# Side-chain changes in a nanobody against 4-hydroxy-4-methyl-2-oxoglutarate aldolase

The surface that this nanobody covers on 4-hydroxy-4-methyl-2-oxoglutarate aldolase has two main parts. One is a loop rich in glycine and charged residues. The other is a stretch of strands and loops where an arginine lies among mostly nonpolar side chains.

Target sequence: MDDFSTCDLCDAHKDAGDGGEFRVLPPVFTSYGGRVRFAGPASTVKCHEDNSLVKAALDEPGRGRVLVVDGGGSRRRALVGGNLAAAAARNGWAGLVVDGAVRDLAELAACDVGIRALAAMPMPTVKRNEGQRDLPVQVQGVRVAPGEWVVADEDGIVVMPARP

Starting nanobody: QVQLVETGGGLVQPGGSLRLSCTASGFRLKWWSMYWVRQAPGKGLEWLSEIEPVDDKTSYADSVKGRFTISRDNAKNTLYLQMNSLQPDDTAVYFCAKESAYAPYGSGVMGYWGQGTQVTVSS

The loop runs from target D18 to V24, and the second stretch from target D134 to E148. Numbering is sequential along each chain and follows no antibody scheme. Every structure here is a computed model, and every statement about binding is a prediction drawn from it. Each mutant is compared with the parent sequence, the best design up to that point, and all changes are in the binder.

## A to T at position 101

With A to T at position 101, in CDR3, the modelled interface deteriorates. The parent's A101 rests against target R23 and forms a backbone-to-backbone hydrogen bond with target R143. Threonine adds a methyl and a hydroxyl, and the hydroxyl may lack a partner here. The mutant has no reliable pose in which to check this, and alanine stays.

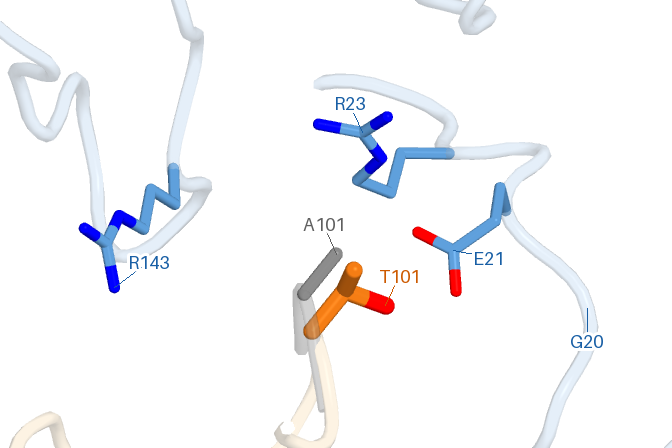
A to T at position 101, with the old side chain in gray, the new one in orange, and target G20, E21, R23 and R143 in blue. Each close-up shows one of several predicted models, with close polar atoms joined by dashes; the discussion ignores those that don't recur across predictions.

## A to V at position 101

A to V at position 101 is predicted to bind more tightly. Valine keeps both the packing against target R23 and the backbone bond to target R143, so no new partner explains the gain. It resembles threonine in shape but has a methyl in place of the hydroxyl, which suggests that the site prefers a nonpolar surface. This mutant becomes the parent sequence.

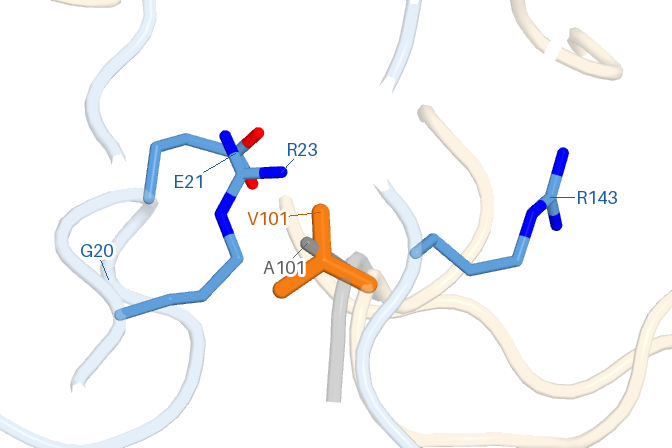
A to V at position 101, beside target G20, E21, R23 and R143.

## V to I at position 101 and P to R at position 104

Combining V to I at position 101 with P to R at position 104 puts the mutant far behind in the prediction. In the parent, V101 lies against target R23, while P104 only grazes target Q138. The mutant cannot be placed with confidence. Isoleucine may be too large, or CDR3 may need the rigidity of P104, and the pair cannot separate these possibilities. Neither change is kept.

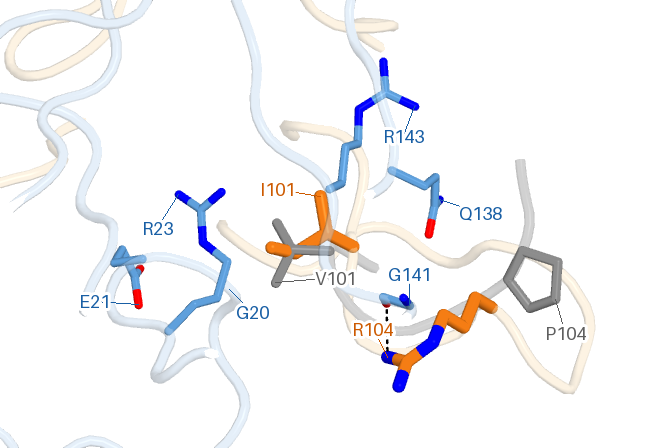
V to I at position 101 and P to R at position 104, with target R23, Q138, G141 and R143.

## E to Y at position 99

E to Y at position 99 is predicted to destabilize the complex severely. The parent's E99, in CDR3, forms a salt bridge with target R143. Tyrosine removes the negative charge and adds a bulky ring. Either could be responsible, since the mutant's position on the target is uncertain, and glutamate is retained.

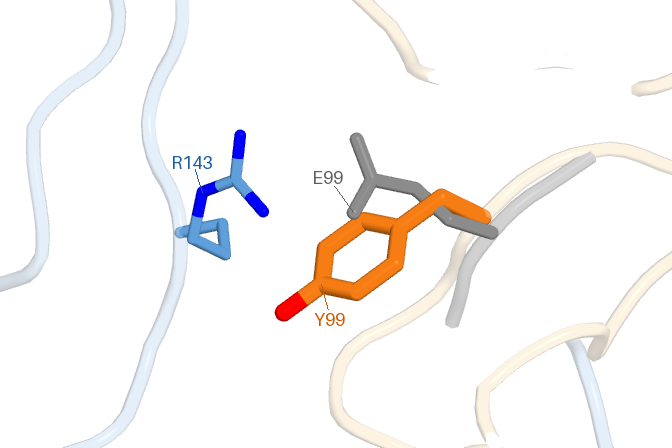
E to Y at position 99, overlaid on the parent's pose next to target R143.

## W to R at position 31

The mutant with W to R at position 31 greatly underperforms in silico. In the parent's CDR1, W31 covers a nonpolar patch formed by target L135, P136, A145 and P146. A flexible, charged arginine is probably a poor substitute for a broad ring on such a surface. No dependable pose emerges, and tryptophan stays.

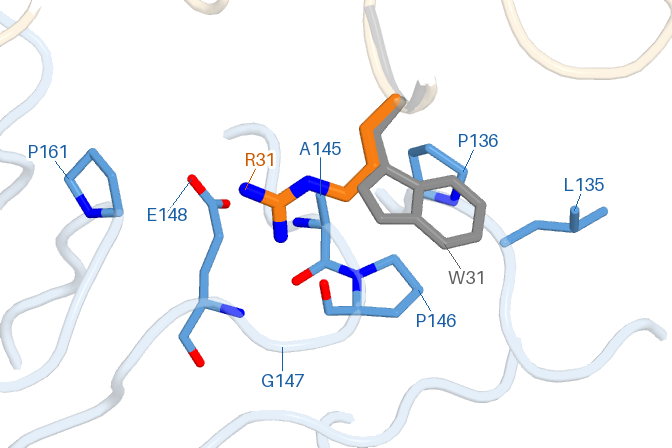
W to R at position 31, superimposed on the parent's pose near target L135, P136, A145 and P146.

## V to K at position 101

After V to K at position 101, predicted binding is much weaker. Valine offers target R23 a compact, uncharged surface, whereas lysine would bring a long, positive side chain toward that arginine. Repulsion and crowding are both plausible, although the model does not settle where the mutant sits. The parent sequence is unchanged.

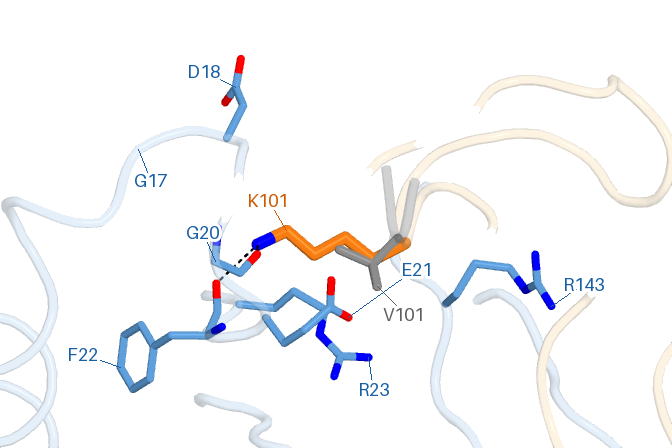
V to K at position 101, with target D18, E21, R23 and R143.

## F to A at position 27

The modelled interface deteriorates sharply with F to A at position 27. This CDR1 phenylalanine has no consistent contact with the target, and the mutant has no trustworthy pose, so contacts do not explain the result. An aromatic residue here often packs within an antibody domain, and F27 may support the loop that presents binder W31 and W32. It is retained.

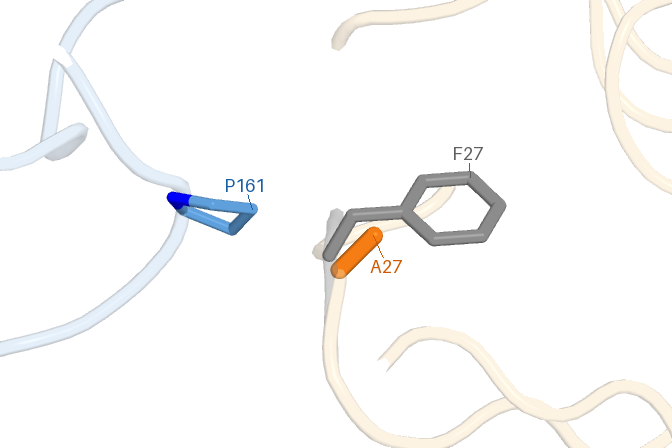
F to A at position 27, shown with target P161.

## W to F at position 32 and Y to F at position 102

Together, W to F at position 32 and Y to F at position 102 come out behind in the prediction. The parent's W32 lies against target R143 and A145. Its Y102 contacts target R23 and hydrogen-bonds to the backbone of target F22. Both sites remain aromatic, but one ring shrinks and the other loses its hydroxyl. With the pose uncertain, either loss could matter, and both changes are dropped.

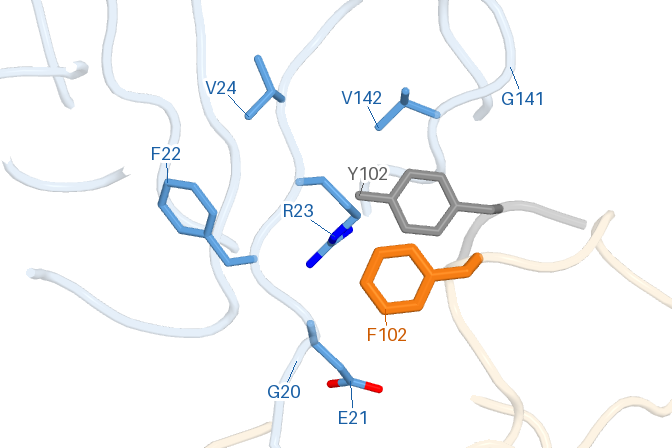
Y to F at position 102, with target F22, R23, V24 and V142.

## K to G at position 98 and V to A at position 101

A mutant carrying K to G at position 98 and V to A at position 101 is predicted to bind far more weakly. The parent's K98, in CDR3, lies against target E21 and forms a salt bridge with it, which glycine cannot do. Alanine at 101 has already ranked below valine, and losing the charge pair probably adds to that cost. The mutant's placement is unresolved, and the parent sequence stands.

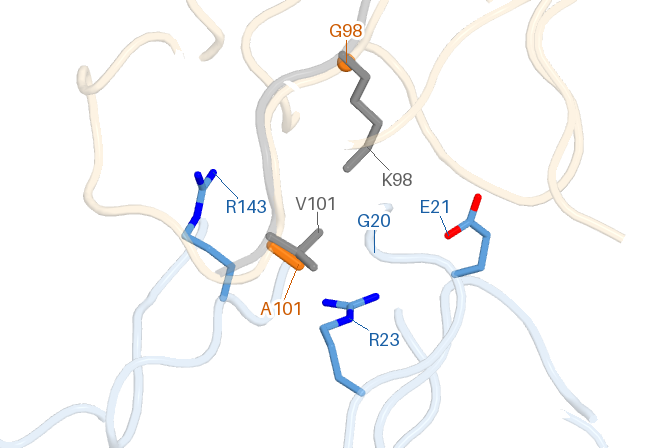
K to G at position 98 and V to A at position 101, near target G20, E21, R23 and R143.

## W to S at position 31 and Y to I at position 102

W to S at position 31, paired with Y to I at position 102, underperforms by a wide margin in silico. Serine is too small to cover the patch around target L135 and P146. Isoleucine has neither a ring to lay against target R23 nor a hydroxyl to offer the backbone of target F22. Both parts of the site may suffer, but no reliable pose confirms it. Neither change is carried forward.

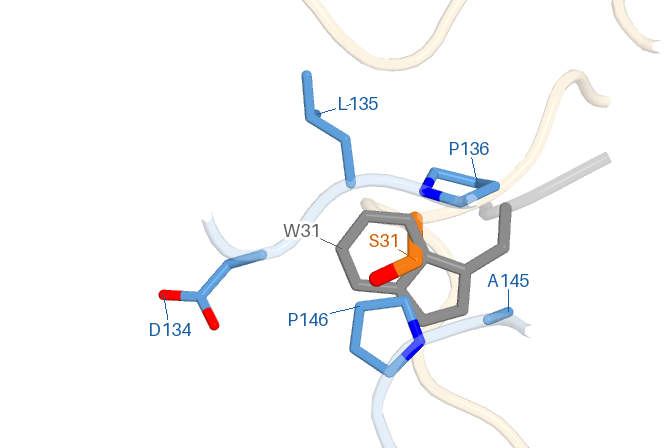
W to S at position 31, with target L135, P136, A145 and P146.

## V to E at position 54 and V to P at position 101

With V to E at position 54 and V to P at position 101, the modelled interface improves greatly. In CDR2, V54 rests on target L135, which the new glutamate only brushes. P101 preserves the contact with target R23 and the backbone bond to target R143, and it also reaches target G20 and E21.

Its neighbours adjust as well. Binder Y102 gives up its hydrogen bond to target F22 but gains packing against target G20 and V142, and binder A103 gains a backbone hydrogen bond to target R143. Proline restricts the backbone and may hold CDR3 in a shape that fits this surface, although neither change is tested alone. Both enter the parent sequence.

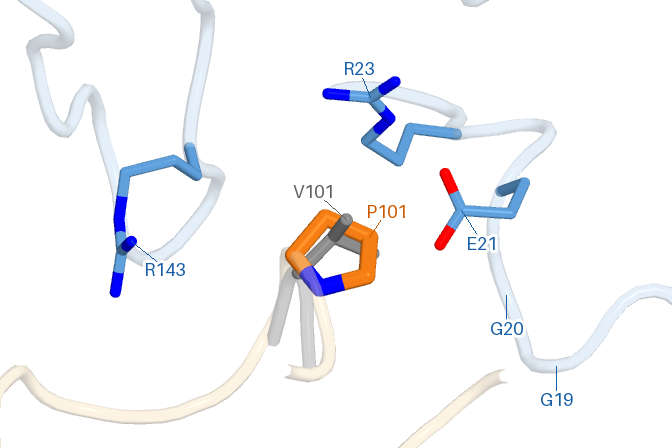
V to P at position 101, with target G19, G20, E21, R23 and R143.

## W to N at position 32

W to N at position 32 falls far behind the new parent in the prediction. Tryptophan contacts target R143 and A145, and an aromatic face generally suits the flat, charged end of an arginine. The small, polar asparagine probably cannot replace that surface. The mutant finds no convincing pose and is set aside.

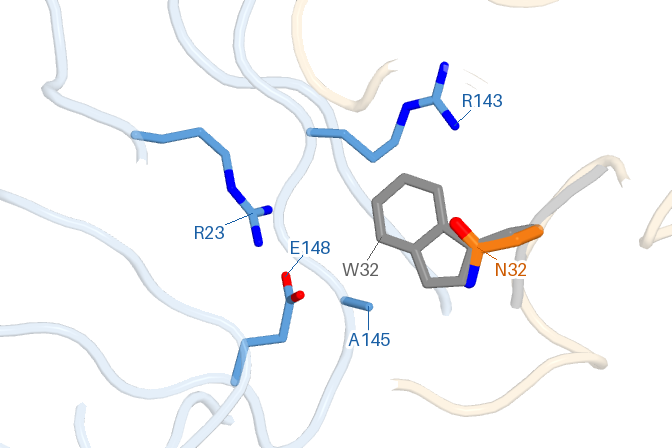
W to N at position 32, laid onto the parent's pose with target R23, R143, A145 and E148.

## R to I at position 28 and Y to K at position 105

R to I at position 28 and Y to K at position 105 are together predicted to destabilize the complex strongly. In CDR1, R28 has no lasting target contact, and isoleucine merely skims target P146. In CDR3, Y105 hydrogen-bonds to the backbone of target P136 and lies against target Q138 and R143, whereas lysine keeps only a faint contact with that arginine.

Binder Y102 gains a hydrogen bond to the backbone of target V24, but this does not rescue the mutant. Losing the tyrosine and placing a positive charge near target R143 is the likelier cause, though position 28 may contribute. Both changes are discarded.

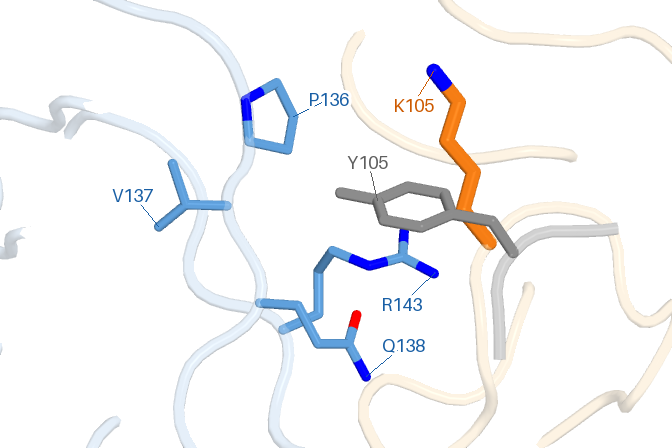
Y to K at position 105, beside target P136, V137, Q138 and R143.

## E to Q at position 99

The mutant with E to Q at position 99 is predicted to bind more weakly. Glutamine is close to glutamate in size but is neutral, and the salt bridge to target R143 gives way to marginal contacts with target E21 and R143. That arginine also loses its hydrogen bond with binder A103 and its packing with binder Y105.

Binder W31 gains a backbone hydrogen bond to target R143, and binder Y112 meets target E21, but these do not make up the difference. The charge itself appears to help organize the site, and E99 stays.

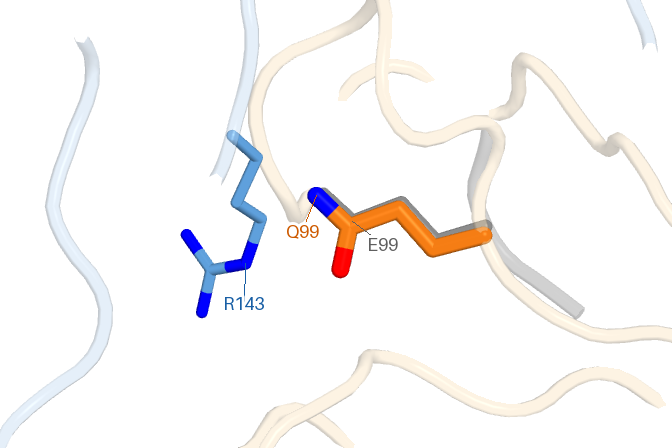
E to Q at position 99, shown with target R143.

## R to T at position 28 and P to A at position 101

When R to T at position 28 accompanies P to A at position 101, the modelled interface deteriorates steeply. R28 has no regular partner on the target, while P101 fits against target G20, E21 and R23. Alanine offers less surface and less backbone restraint, which may explain why the mutant cannot be placed reliably. An indirect role for R28 remains possible, and the parent sequence is kept.

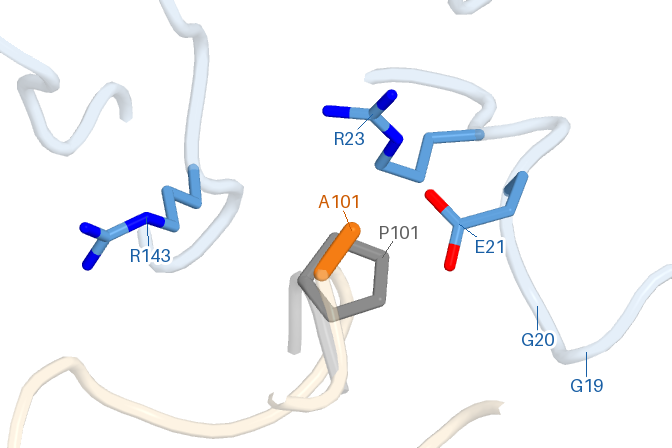
P to A at position 101, with target G19, G20, E21, R23 and R143.

## P to A at position 101 and A to S at position 103

P to A at position 101 with A to S at position 103 underperforms heavily in silico. The parent's A103 makes a backbone hydrogen bond to target R143, which serine could in principle keep, though the mutant's pose is too uncertain to tell. This mutant and the preceding one share the loss of proline, which points to P101 without isolating it. Neither change is adopted.

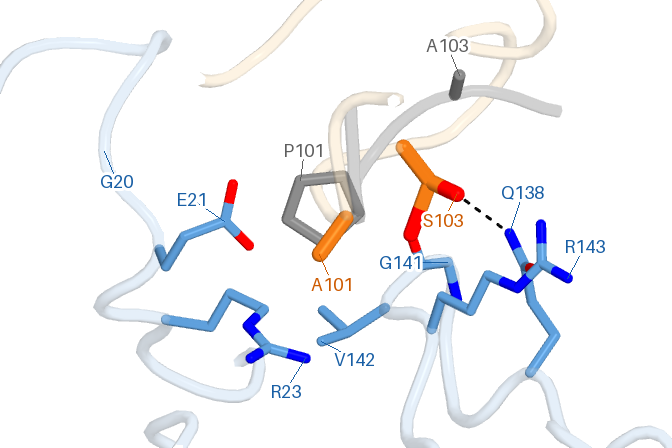
P to A at position 101 and A to S at position 103, with target G20, E21, R23, V142 and R143.

## The design with E54 and P101

The best design overall differs from the start by V to E at position 54 and A to P at position 101. It comes out far ahead of the starting nanobody in the prediction, and its interface is modelled with moderate confidence.

Final sequence: QVQLVETGGGLVQPGGSLRLSCTASGFRLKWWSMYWVRQAPGKGLEWLSEIEPEDDKTSYADSVKGRFTISRDNAKNTLYLQMNSLQPDDTAVYFCAKESPYAPYGSGVMGYWGQGTQVTVSS

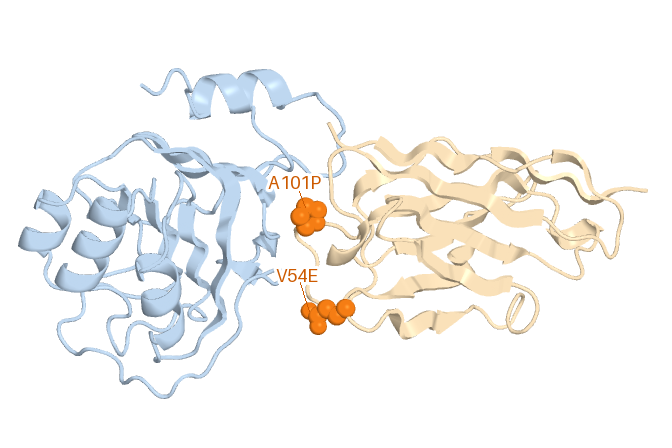
The whole complex, with the target in pale blue, the binder in pale orange, and binder E54 and P101 as orange spheres.

## What this target wants from a binder

The predictions favor a binder that surrounds target R143 with a negative charge at position 99, large aromatic side chains at 32 and 105, and backbone hydrogen bonds at 101 and 103. They also favor tryptophan at 31 over the nonpolar patch of target L135, P136, A145 and P146.

Facing the target's glycine-rich loop, position 101 does best with a compact nonpolar residue: valine outperforms alanine in silico, and proline, accompanied by E54, ranks highest. Lysine at 98 pairs with target E21, and tyrosine at 102 contacts both parts of the site, although the evidence for these two comes from paired changes.

The predictions disfavor threonine or lysine at 101, loss of the charge at 99, and polar or charged replacements for the interface aromatics. They also favor keeping binder F27, which appears to matter without any steady contact with the target.